# Fitting a minibinder to a SnoaL-like domain

The site on this target, a SnoaL-like domain-containing protein from Sordariales, posed a mixed chemical problem. A helical stretch set charged glutamates right beside nonpolar side chains, while a neighboring pair of strands and their connecting loop offered backbone groups, threonines and more hydrocarbon. A 67-residue minibinder had to cover the greasy parts without leaving the polar ones short of partners.

Target sequence: MVNVIPAAKTAVAAYAYAVTQAGNSSIPYSTTAAAMAELYHANFTSFTLGTITLFPDKAFSRAAVEESLVKYNKSGLGTDFRYETNRIEAVGRESAVVWITWRIVPQQDSGRGGTEKTKCQEEGWRFTDVYGFRVAASGQTGAWEWSNADDEYEKLLENYPAFFSS

Starting binder: RRVRLTPEERAYLERHARRLSRVLARFLRKAIRTGDFRPLKGIEDFLARSVIHPELGRALKRILARQ

Every structure and binding effect described here was computed, and none was measured. A script chose the mutations, and each trial was built on and compared with the best design so far, called the reference. All mutations were in the binder.

## The helical face and the strand edge

Trial 1 was V23T. V23, in the binder's second helix, had packed against target E154, L157 and E158. The score was essentially unchanged, and valine stayed in the reference. Threonine still touched L157 and E158 and hydrogen bonded to E154 through both side chain and backbone. It has nearly the shape of valine, and the new bonds may only have repaid the cost of taking a hydroxyl out of water.

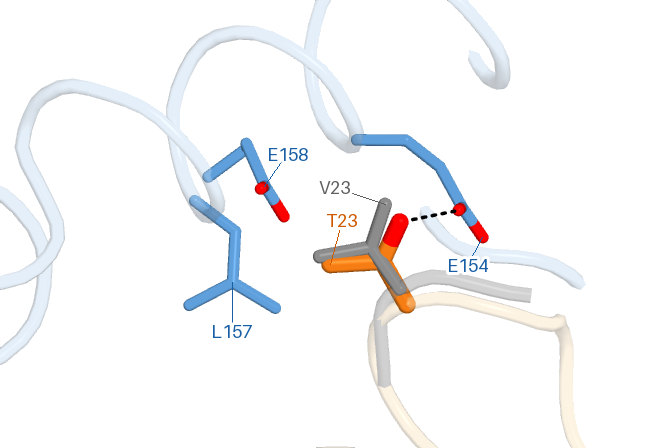
V23T beside target E154, L157 and E158, with the old side chain in gray, the new one in orange and target residues in blue. Each close-up shows one of several predicted models, with close polar atoms joined by dashes; the text counts only contacts that most of the models share.

Trial 2, F46L, changed a third-helix residue that had rested on target T48, L49 and T51. The variant outperformed the reference in silico and replaced it, so L46 was carried forward. Leucine packed only on L49. The shorter contact list did not explain the gain, though a smaller nonpolar side chain may have settled more comfortably against the target's loop.

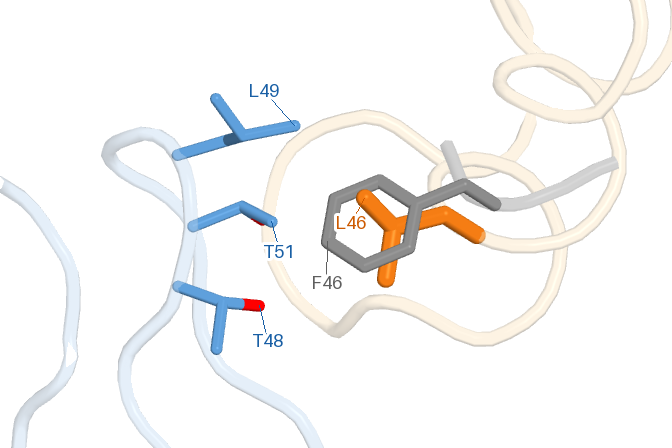
F46L with target T48, L49 and T51.

In trial 3 the mutation was I52Q. Binder I52, in the loop after the third helix, had lain against T51 and I52 of the target. The result was a large predicted loss, and the variant could not be placed on the target with confidence. A flexible side chain ending in an amide was probably a poor substitute for the nonpolar surface that had covered this strand.

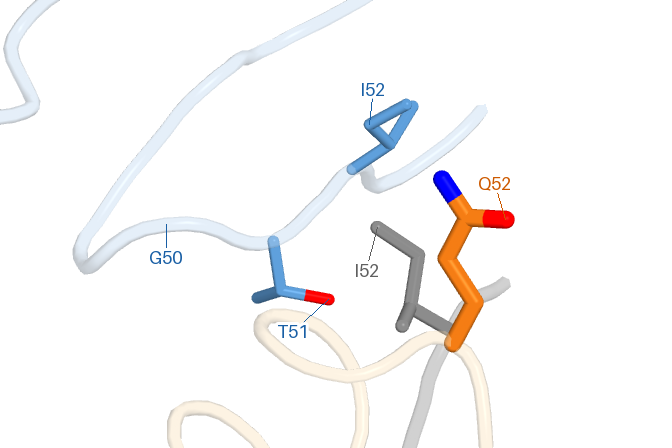
I52Q laid onto the reference pose, with target G50, T51 and I52.

Trial 4 shortened a second-helix leucine that had packed on target L157, through L24A. Predicted affinity fell. Alanine only grazed L157, and the interface shifted elsewhere: binder S21 and L47 picked up target L49 and T51, respectively, while binder V51 lost target L54. Those new contacts apparently could not make up for the missing leucine packing.

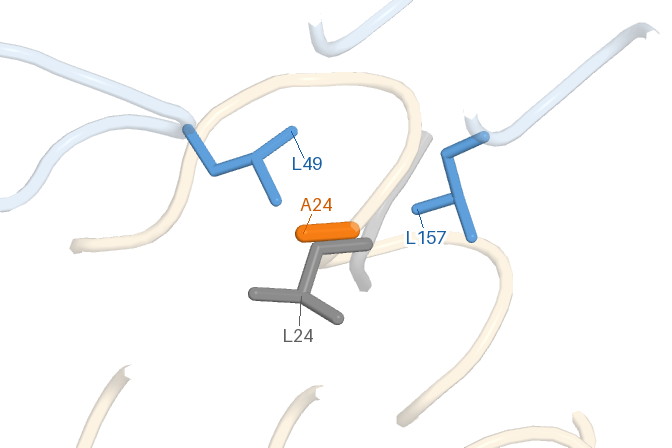
L24A with target L49 and L157.

Trial 5 tested S21L just before the second helix, where serine had both packed against target E154 and hydrogen bonded to it. The variant was far inferior by the score, and no reliable binding pose emerged. Leucine has no hydroxyl to offer a carboxylate and needs much more room, so lost bonding and crowding were both plausible causes.

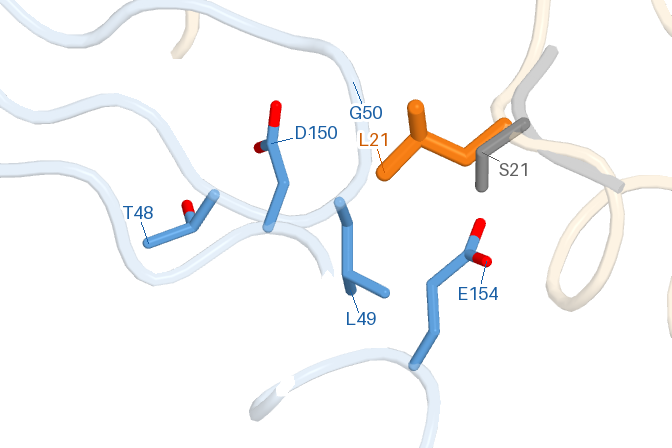
S21L laid onto the reference pose, with target T48, L49, G50, D150 and E154.

Trial 6 was V51R. This loop valine had formed a backbone-to-backbone hydrogen bond with target I52 and packed on target I52 and L54. The mutation was predicted to destabilize the complex. Arginine kept the backbone bond and the L54 contact but no longer packed on I52, and binder S50 lost its hydrogen bond to target T51. A long, charged side chain seemed ill suited to this nonpolar spot.

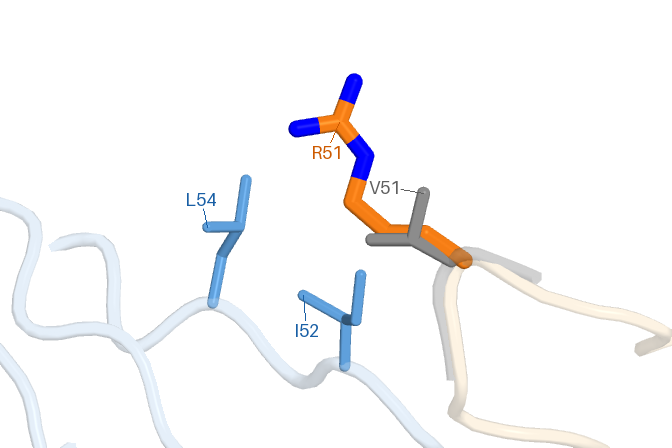
V51R with target I52 and L54.

Trial 7, V23H, put an imidazole where valine had met target E154, L157 and E158. Predicted affinity dropped sharply, and the model gave no trustworthy arrangement of the complex. Since threonine had been tolerated, polarity alone was an unlikely explanation. The position more probably needed a compact side chain, with the ring too broad to fit.

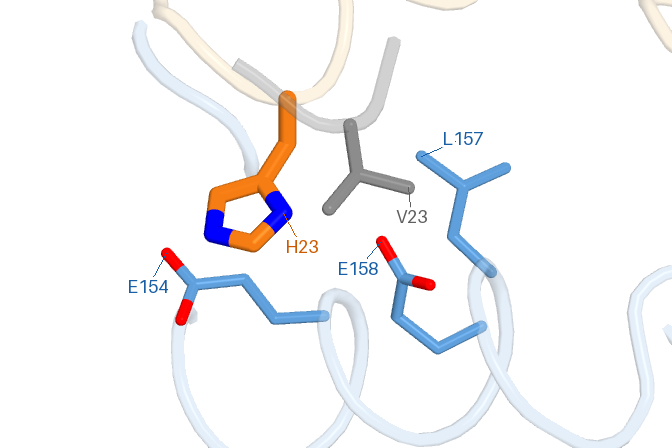
V23H with target E154, L157 and E158.

Trial 8 made V51F, again at the valine that had paired with the backbone of target I52 and touched I52 and L54. This variant underperformed in silico. Phenylalanine preserved all of those contacts, but binder R22 lost its backbone hydrogen bond to target E154. Taken with the arginine result, this suggested that a larger residue here, charged or not, disturbed how the rest of the binder sat.

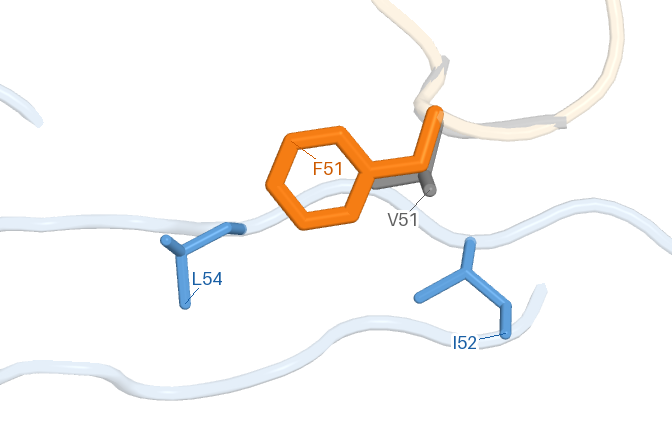
V51F with target I52 and L54.

## Around the target's glutamates and leucines

Trial 9 enlarged a second-helix aromatic with F27W. In the reference, F27 had covered target L157 and P161. The outcome was a predicted loss. Tryptophan reached the same residues, but binder L24 came off L157 and the backbone bond from binder R22 to target E154 disappeared. The bigger ring may have propped the helix away from the surface.

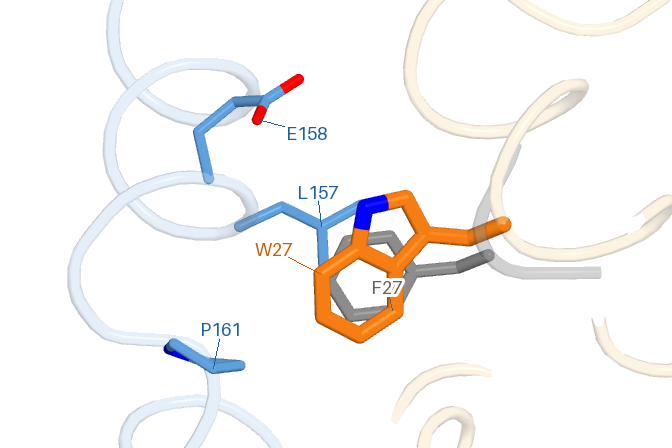
F27W with target L157, E158 and P161.

Trial 10 reversed a charge with R22D, at a second-helix residue whose backbone had hydrogen bonded to target E154. The mutation was predicted to destabilize the complex severely. Aspartate was left with only marginal contact to E154. Although the original bond had not used the side chain, a negative charge so near target E154 and E158 was probably repelled, pulling the backbone away with it.

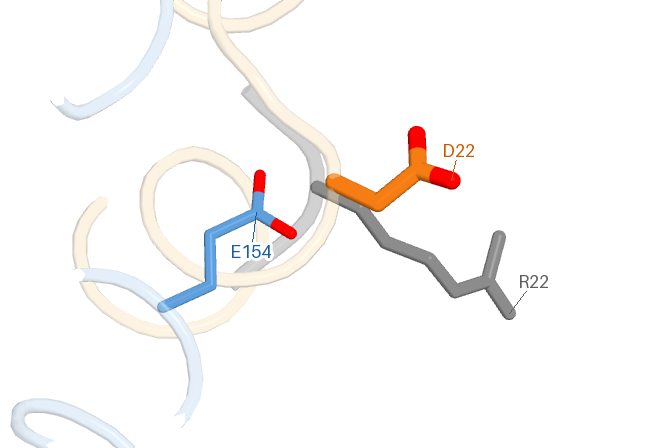
R22D with target E154.

In trial 11, L24M replaced the leucine that had rested on target L157 with an unbranched side chain. By the score it was inferior to the reference. Methionine kept L157 and also reached target L49, but the backbone bond between binder R22 and target E154 was lost. The extra reach may have come at the price of shifting the start of the helix.

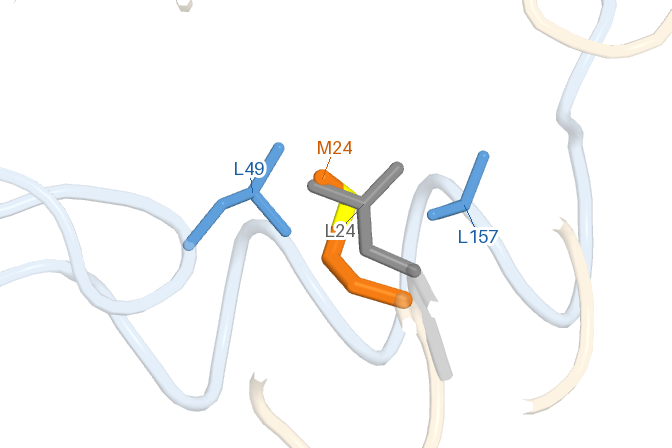
L24M with target L49 and L157.

Trial 12 was R26Y, at a second-helix arginine that had formed a salt bridge with target E158. The variant underperformed badly in silico, and its position on the target became uncertain. Tyrosine could not supply the positive charge, and its stiff ring may also have been hard to accommodate beside the glutamate.

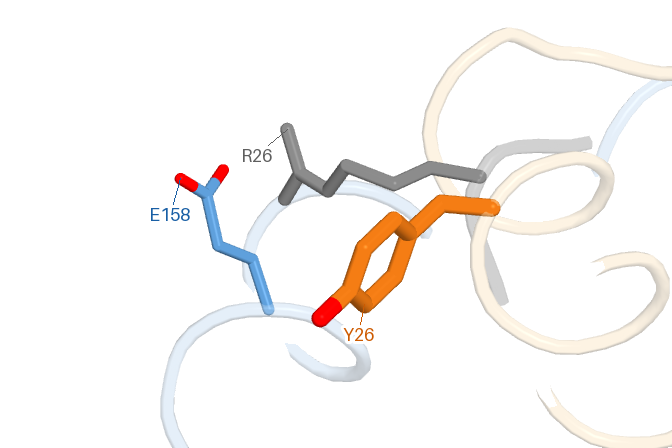
R26Y with target E158.

Trial 13 tested R49S in the third helix, where arginine had made a salt bridge to E67, on a separate target helix. Predicted affinity declined. Serine merely brushed target T53. Being short and neutral, it could neither reach E67 nor balance its charge, which was the likely source of the loss.

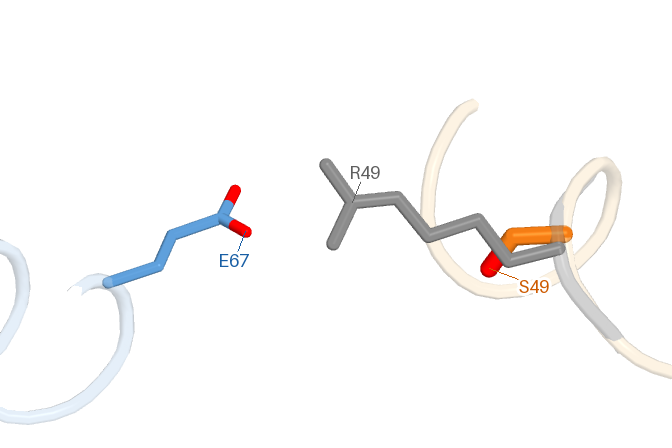
R49S with target E67.

Trial 14, L24I, swapped the leucine that had packed on target L157 for its isomer. The predicted loss was large. Isoleucine touched target L49 instead of L157, and binder R22 again lost its backbone bond to target E154. Branching nearer the backbone probably directed the bulk differently, and it is also less favorable in a helix. With alanine, methionine and isoleucine all behind leucine, the position seemed to depend on shape as well as hydrophobicity.

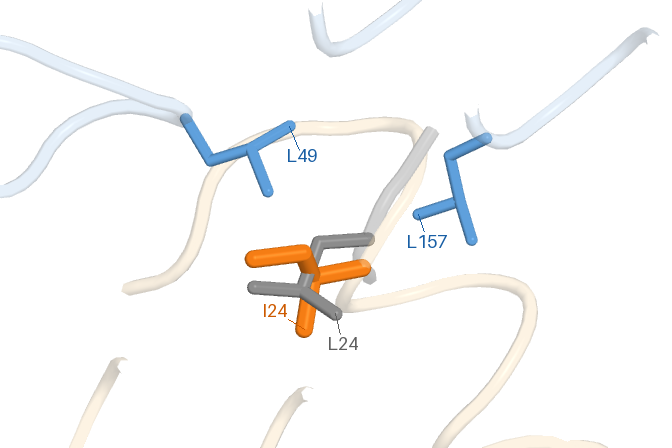
L24I with target L49 and L157.

Trial 15 introduced R26S at the arginine that had paired with target E158. The variant was inferior by the score, though less so than the tyrosine version. Serine held no consistent contact with the target. Both substitutions removed the salt bridge, which probably accounted for a shared penalty, while tyrosine may have added a steric one.

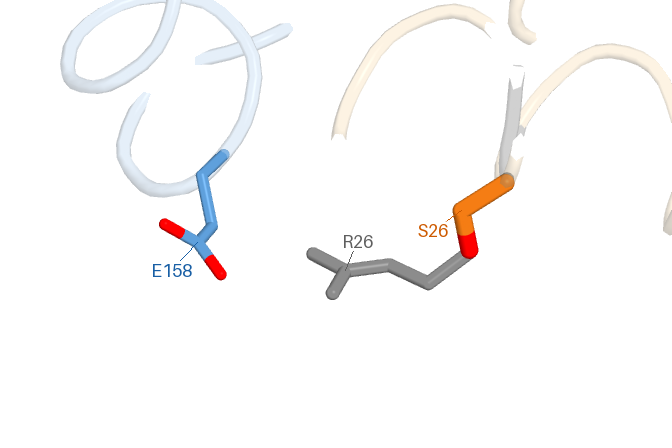
R26S with target E158.

## The binder loop along the target strand

Trial 16 was H53Y, in the loop after the third helix, where histidine had only skimmed target G50 and T51. Predicted affinity rose, and this design, with L46 and Y53, became the reference. Tyrosine packed against T51. Its larger ring probably closed a gap that histidine had left, providing a flat face for the threonine to rest on.

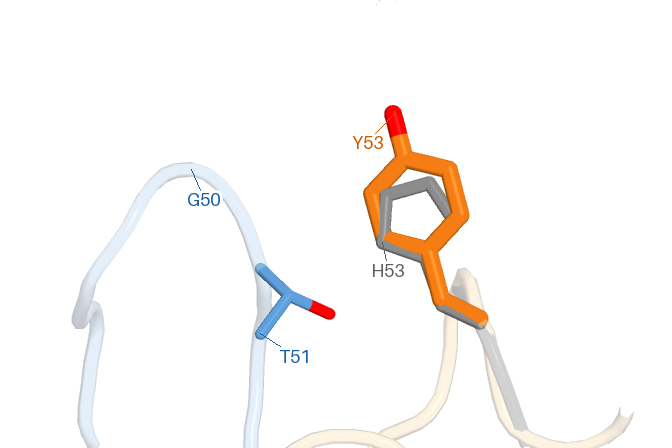
H53Y with target G50 and T51.

Trial 17 made I52Y next door, where the binder's isoleucine had packed on target T51 and I52. The mutation was predicted to stabilize the complex and was kept. Tyrosine retained both packing contacts and added a hydrogen bond from its backbone to T51. Unlike glutamine, it offered a broad, mostly nonpolar surface, which may have covered the strand while letting the loop settle into bonding position.

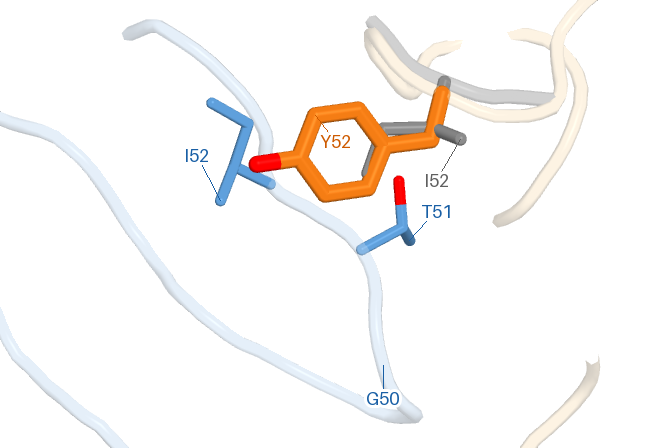
I52Y with target G50, T51 and I52.

## The whole interface

The best design carried F46L, H53Y and I52Y. It was far superior to the starting binder by the score, and its interface was predicted with confidence.

Final binder: RRVRLTPEERAYLERHARRLSRVLARFLRKAIRTGDFRPLKGIEDLLARSVYYPELGRALKRILARQ

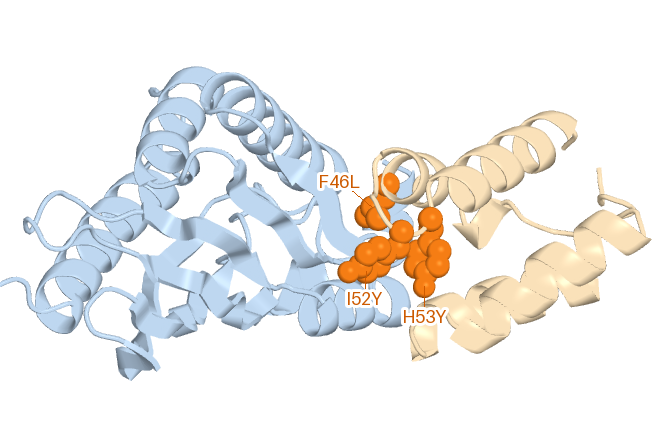
The final complex, with the target in pale blue, the binder in pale orange and the side chains that differ from the start as orange spheres.

In this model, binder L46 touched target Y153 as well as L49, binder R22 joined R26 in forming a salt bridge to target E158, and the backbone of binder V23 bonded to target E154. Binder K41 and I43 still lay against target S165 and F164, respectively, but no trial tested their importance.

On the helical face, the predictions favored a close fit and complementary charge. Target E154 was best served by a small hydrogen-bonding serine at binder position 21 and an undisturbed backbone bond from position 22. Arginine was preferred at binder positions 22 and 26, near target E154 and E158, and at 49, opposite target E67. Around target L157 and P161, the preferred binder residues were a compact valine or threonine at 23, leucine at 24 and phenylalanine at 27.

Along the strand and loop, the predictions favored leucine at binder position 46 against target L49, valine at 51 with its backbone paired to target I52, and tyrosines at 52 and 53 over target T51. They argued against extra bulk at binder positions 21, 23, 27 and 51, reshaping the leucine at 24, an acid at 22, glutamine at 52, and giving up the salt bridges from 26 and 49.